Mutating a minibinder against a Sel1 repeat protein

The binder covers a stretch of helices on a Sel1 repeat protein from Anaerovibrio lipolyticus, a surface rich in aromatic side chains with charged residues at its edges, together with the greasy C-terminal tail. The binder's first helix makes most of the contacts. All structures and outcomes here are computed predictions, not measurements.

Target: MAKLMKDQIRELDNKSAEECLSLAGQLDDDKDKFECYRRSAELGNPQGQYKTGFYYWNGFGVEADRTKAIEWYIKAAQQEYREALYVLSHAINYSDLQDDTVESLAKSDNLKAQIVLADRQYNDGNYTESFLLV

Starting binder: SEEARREYREVLREARGLDFFFFEVAVEKFGADLSKMSREERLEMFEKVKPYASPSQVARFERLLARLRELERELDRDGDRDRDRDRDRDR

In silico complex, binder last:
């Protein structure tokens, strides 16, 4: 099973974005999962883009990089992926970001628009059930 | 007060964001299914999630929860006072 799945990872270039996501869900190794999510993201799938950002933010399977995480979240949010919009508007404390990350993000006119859109979604209602709140 | 209500909304918004973020870690690393978990089980899951989450985000989340409790107590007192002041059978 693990050997067969590693053979599938070697053939990622032949898979659709959705096939890459499906494979990532079956894997256990973070680096292998990241490569599958990243390939899905490169093919334009918004869930793949969100998961790639999630992995960069937390350092799962890749060295943590908050700038790259937010850039991927923005790409997913530009496709109106709700989880990416929610994270950008609610979960990231921009005052804690390093100056070089802030400078990179300031070059993106879309960050302000995505934060405004996500705030509107929050004000229209909650997206998900609480995990630890309530 | 209006200031307390505004802060409550702002703190709650960030707390919900981090709550969702930790839920996503729980799903990704442990296959969590909230519909099958009690509150006690969710708290136990959070302890398993913490090593995979940013320590600064965990610390911030815990501070936000404490602040929410403070604000909820303040708002309960304000609501009781407002309800008492607005109670007027003769008006």
């Amino acid at each position: 099973m693990a050997k067969l799945m590693k053979d599938q990872i070697r053939e990622l270039d032949n898979k659709s974005a959705e096939e890459c996501l499906s494979l990532a869900g079956q894997l256990d190794d973070d680096k292998d999962k990241f490569e599958c999510y990243r390939r899905s993201a490169e093919l334009g799938n918004p869930q793949g883009q969100y998961k790639t950002g999630f992995y960069y933010w937390n350092g799962f399977g890749v060295e943590a990089d908050r700038t790259k995480a937010i850039e991927w979240y923005i790409k997913a949010a530009q496709q109106e992926y709700r989880e990416a919009l929610y994270v950008l508007s609610h979960a990231i404390n921009y005052s804690d970001l390093q100056d070089d990350t802030v400078e990179s993000l300031a070059k993106s006119d879309n960050l302000k628009a995505q934060i405004v859109l996500a705030d509107r979604q929050y004000n229209d209602g909650n997206y998900t059930e609480s995990f630890l709140l309530v | 007060s209006e200031e307390a209500r505004r802060e409550y909304r702002e703190v709650l918004r960030e707390a919900r964001g981090l709550d969702f973020f930790f839920f996503e870690v729980a799903v990704e690393k442990f296959g969590a299914d909230l519909s099958k978990m009690s509150r006690e089980e969710r708290l136990e899951m959070f302890e398993k999630v913490k090593p995979y989450a940013s320590p600064s985000q965990v610390a911030r989340f815990e501070r936000l929860l404490a602040r929410l409790r403070e604000l909820e107590r303040e708002l309960d007192r304000d609501g009781d006072r407002d309800r008492d002041r607005d109670r007027d059978r003769d008006r």

Each mutant is made from, and compared with, the best design so far, which we call the parent sequence.

1. F61Y adds a hydroxyl to a ring in the binder's third helix that packs against target L132 and L133. The mutant ranks far worse. Y61 keeps only L132, and binder R13 loses a hydrogen bond to the backbone of target S89. A polar tip probably sits poorly against these leucines.

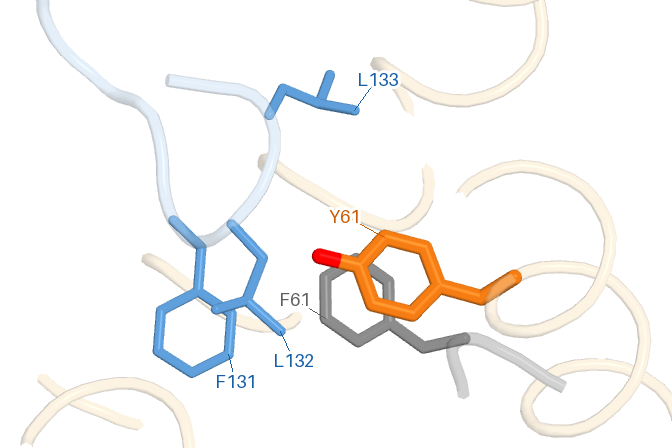
F61Y near target F131, L132 and L133, with the old side chain gray, the new one orange and target residues blue. Only one of the repeated predictions is pictured each time, with dashes for its possible hydrogen bonds; the discussion ignores those that don't recur across predictions.

2. S54N replaces a loop serine that hydrogen-bonds to target R66. It ranks better and becomes the parent sequence. N54 only grazes R66, while binder F21 trades target F54 for I92 and binder F46 reaches target F131. A small resettling of the interface may help, but the contacts offer no clear explanation.

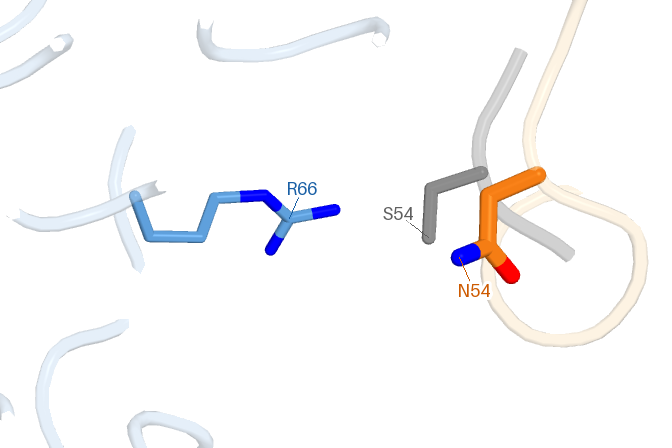
S54N beside target R66.

3. F61Y now goes into the N54 background, where the phenylalanine still rests on target L132 and L133. The result ranks worse. The hydroxyl finds the backbone of L132 this time, but L133 is again let go, suggesting that a hydrogen bond does not repay the lost packing.

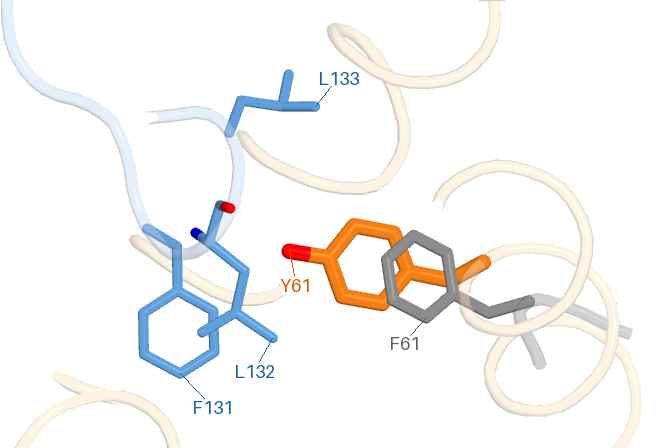
F61Y with target F131, L132 and L133.

4. E28Y and R42A come together. In the first helix, E28 forms salt bridges with target K33 and K51, hydrogen-bonds to Y37 and Y55, and packs on F54 and Y55. In the second, R42 bonds to the backbone of target S130 and lies against F131. This mutant ranks far worse, with no reliable bound arrangement predicted. Both mutations remove polar anchors, and either could be responsible.

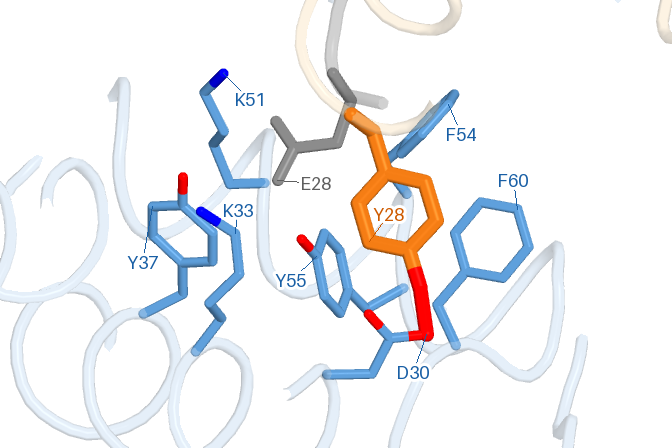
E28Y among target D30, K33, Y37, K51, F54, Y55 and F60.

5. F23M puts a flexible chain in place of a first-helix ring that touches target F131. The ranking is essentially unchanged, and the parent sequence stays. Methionine makes the same contact, so a hydrophobic side chain seems to be enough.

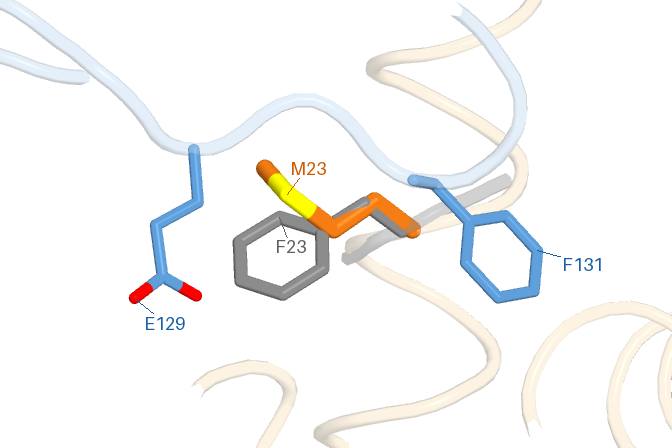
F23M near target E129 and F131.

6. E14Q is paired with E28Y. E14, in the first helix, hydrogen-bonds to target N93 but sits near the like charge of D96, while E28 holds target K33 and K51. The pair ranks far worse and cannot be placed on the target with confidence. Any relief of repulsion is evidently insufficient, and suspicion falls on E28Y, which is shared with mutant 4.

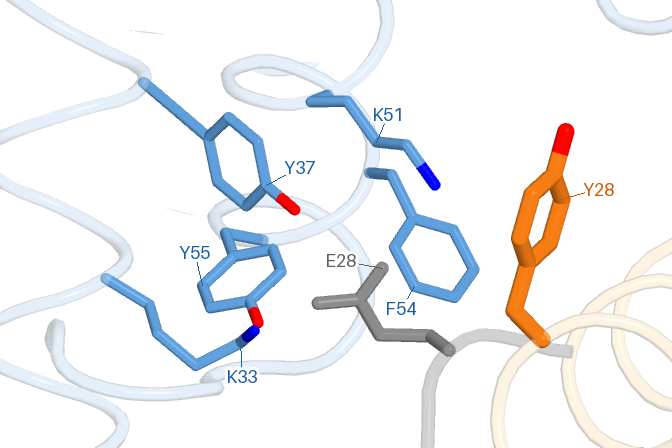
E28Y overlaid on the parent's pose, with target K33, Y37, K51, F54 and Y55.

7. E28Q, alone, keeps the shape of the glutamate between target K33 and K51 but removes its charge. It ranks far worse, again without a trustworthy pose. Glutamine can hydrogen-bond but cannot form salt bridges, so the negative charge is very likely what matters, which also fits both tyrosine mutants.

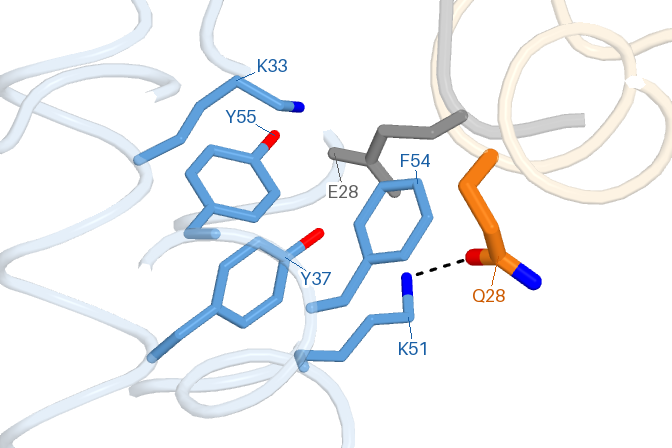
E28Q with target K33, Y37, K51, F54 and Y55.

8. F21M changes a first-helix ring that packs against target W57, V87, A91 and I92. The mutant ranks better and is carried forward. M21 retains just W57 and V87, so the gain does not come from added contacts. A slimmer, flexible chain may fit this hydrophobic patch with less strain.

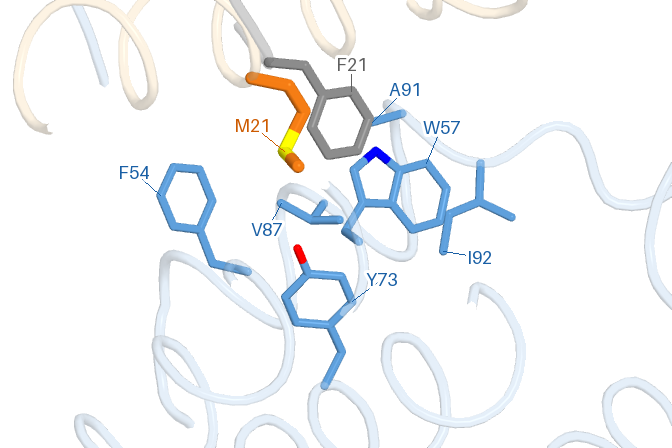
F21M among target F54, W57, Y73, V87, A91 and I92.

9. Y52V and Q57S shorten two side chains: second-helix Y52 lies on target F60, and third-helix Q57 both packs on and hydrogen-bonds to target W57. Together they rank better, giving a new parent sequence. V52 merely brushes target N58 and F60, and S57 keeps the hydrogen bond. Binder N54 now packs on W57 and bonds to its backbone, and binder M21 reaches target A91. Less bulk may let the loop settle closer, though neither mutation can be credited separately.

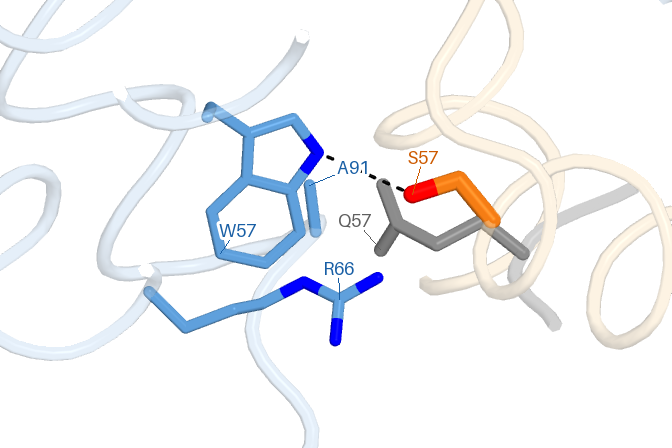
Q57S with target W57, R66 and A91.

10. K29Q and R39L remove two positive charges. First-helix K29 pairs with target D30 and packs on F60, and second-helix R39 hydrogen-bonds to the backbone of target L133. The mutant ranks far worse, and its placement is uncertain. The lost salt bridge, the lost hold on the tail, or both could account for this.

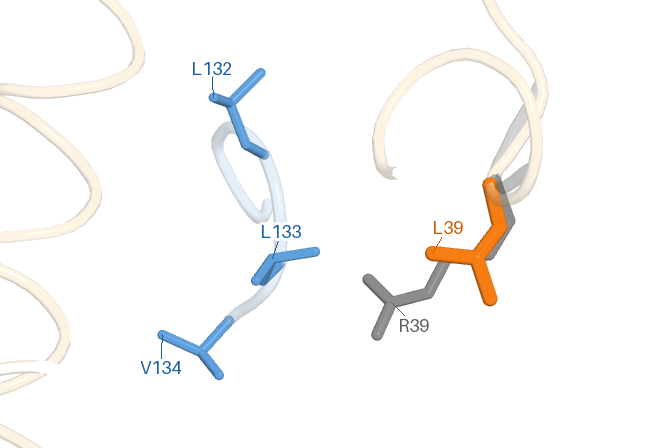
R39L overlaid on the parent's pose, beside target L132, L133 and V134.

11. F20Y adds a hydroxyl to the first-helix ring lying among target E83, Y86, V87, Y127 and F131. It ranks about level with the parent sequence and is not kept. Y20 holds all these contacts except Y127, so the site appears to accept the hydroxyl without rewarding it.

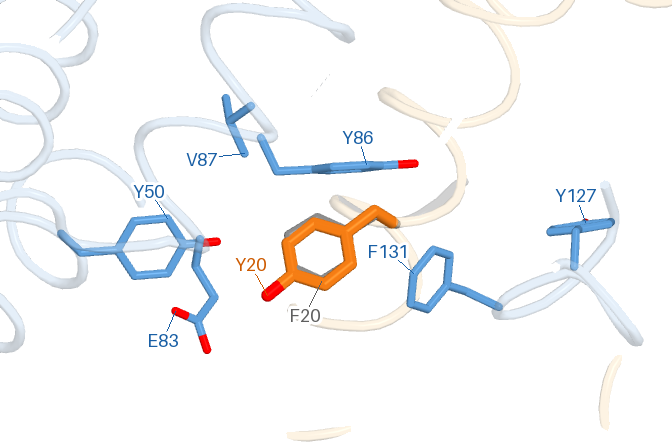
F20Y among target Y50, E83, Y86, V87, Y127 and F131.

12. R16F comes with R89I. First-helix R16 packs on target Y122 and V134 and bonds to the V134 backbone, while R89, in a loop, has no lasting target contact. The ranking hardly moves, so the parent sequence stands. F16 packs on target S130 and L133 instead, perhaps an even exchange, and I89 stays clear of the interface.

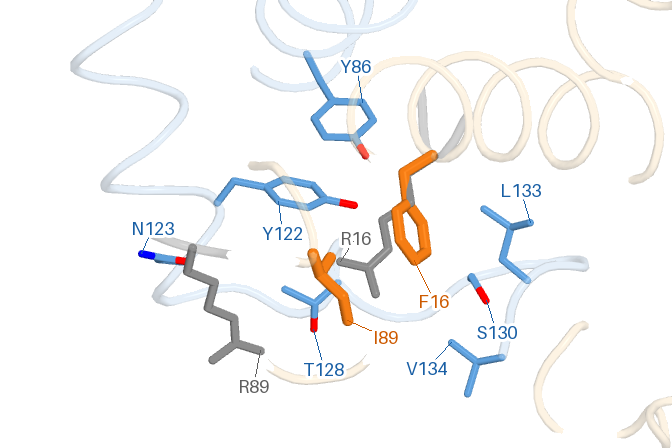
The R16F, R89I mutant, with target Y86, Y122, N123, T128, S130, L133 and V134.

13. A53E places an acid at a loop position that just skims target N58. This one ranks worse. E53 gains nothing, while binder N54, M21 and R16 lose packing on target W57, A91 and Y122, respectively. The larger, charged side chain may unsettle the loop.

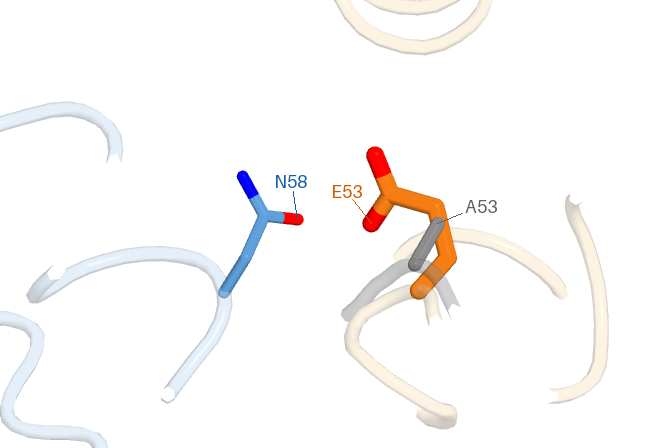
A53E beside target N58.

14. V25Y and L43K alter two hydrophobic contacts: first-helix V25 against target F54 and F60, and second-helix L43 against target L133. The combination ranks far worse. Y25 touches target N58 and F60 but not F54, K43 scarcely reaches target L132, and binder N54 loses its hydrogen bonds to target W57 and N58. Crowding by tyrosine and a charge beside the greasy tail are both plausible causes.

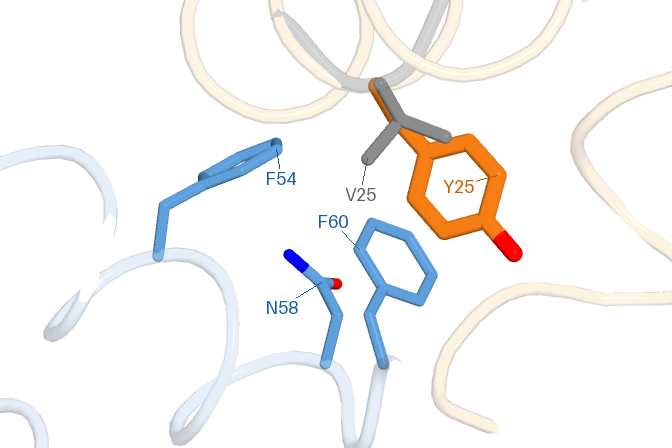
V25Y with target F54, N58 and F60.

15. R16Q neutralizes the arginine that contacts target Y122 and V134. It ranks much the same and is set aside. Q16 hydrogen-bonds to Y122 and packs on Y122 and L133. Taken with the phenylalanine mutant, this suggests the position needs no positive charge.

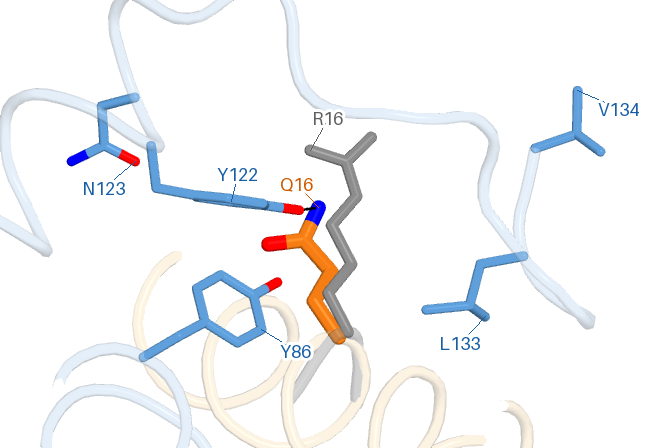
R16Q with target Y86, Y122, N123, L133 and V134.

16. L34F enlarges a loop leucine that leans on target F131. There is no real change in rank, and leucine stays. F34 touches the same residue and nothing more, so the ring apparently adds little.

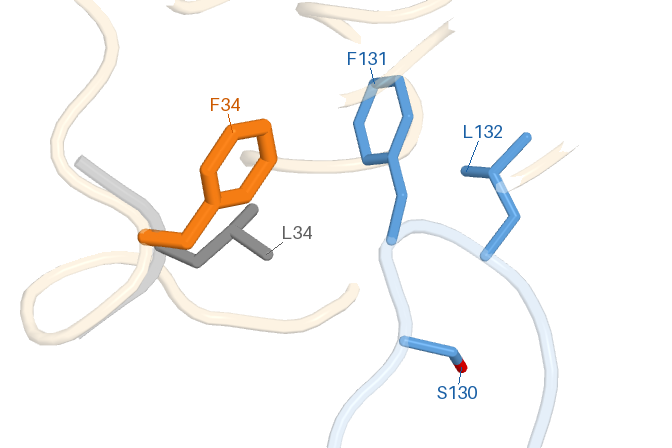
L34F near target S130, F131 and L132.

17. R60T shortens a third-helix arginine that is only fleetingly near target N93. The mutant ranks alongside the parent sequence and is not adopted. T60 has no stable target contact, as expected of a peripheral position.

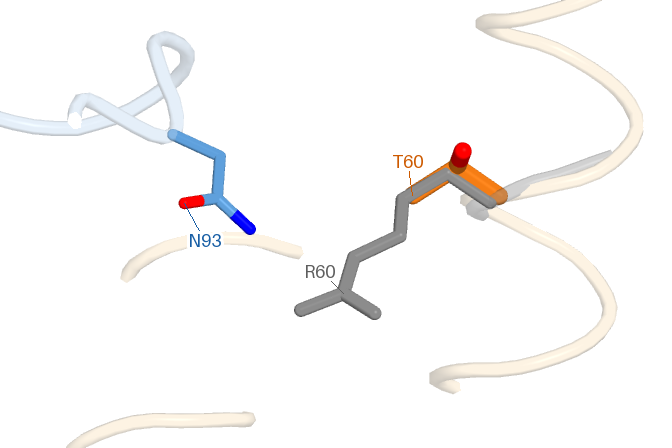
R60T near target N93.

18. D19L replaces a first-helix aspartate that packs along target F131 to V134 and hydrogen-bonds to the backbone of L132, L133 and V134. It ranks about the same, leaving the parent sequence in place. L19 packs on F131 and L132 without any of those bonds. Hydrophobic contact may compensate, but the contacts do not explain why the loss costs so little.

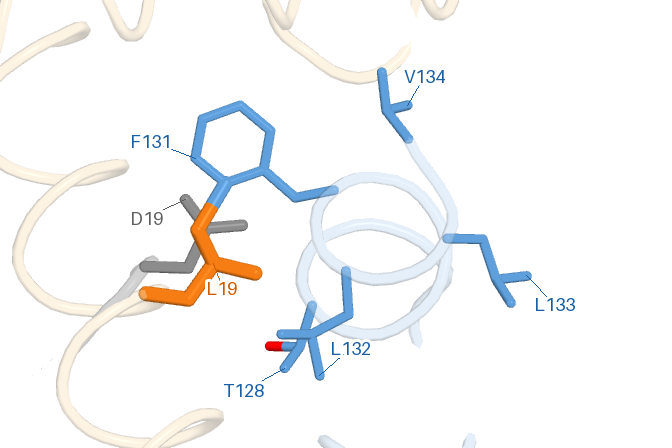
D19L with target T128, F131, L132, L133 and V134.

The best design overall is mutant 9, carrying F21M, Y52V, S54N and Q57S. It ranks far better than the start, and its interface is predicted with confidence.

Final binder: SEEARREYREVLREARGLDFMFFEVAVEKFGADLSKMSREERLEMFEKVKPVANPSSVARFERLLARLRELERELDRDGDRDRDRDRDRDR

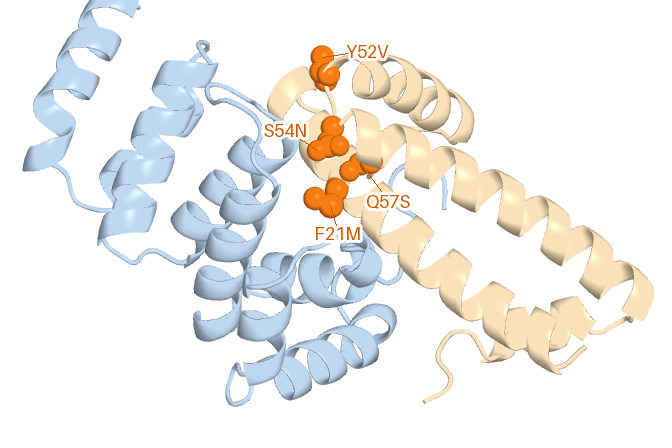
The final complex, with the target pale blue, the binder pale orange and side chains that differ from the start as orange spheres.

The predictions favor, above all, a glutamate at binder position 28, facing target K33 and K51; even glutamine is a poor substitute. Binder K29 against target D30, and R39 and R42 along the tail's backbone, look worth keeping, though each was changed only in a double mutant. Around target W57 and V87, the preference is for methionine at binder 21 and asparagine at 54, with the smaller valine and serine together at 52 and 57.

The target's tail is predicted to suit hydrophobic partners: phenylalanine at binder 61, phenylalanine or methionine at 23, and leucine or phenylalanine at 34. Binder 20 takes either phenylalanine or tyrosine against target Y86 and V87, and positions 16, 19 and 60 tolerate the substitutions tried. The changes to avoid are loss of the charge at 28, tyrosine at 61, glutamate at 53, and the combination of tyrosine at 25 with lysine at 43.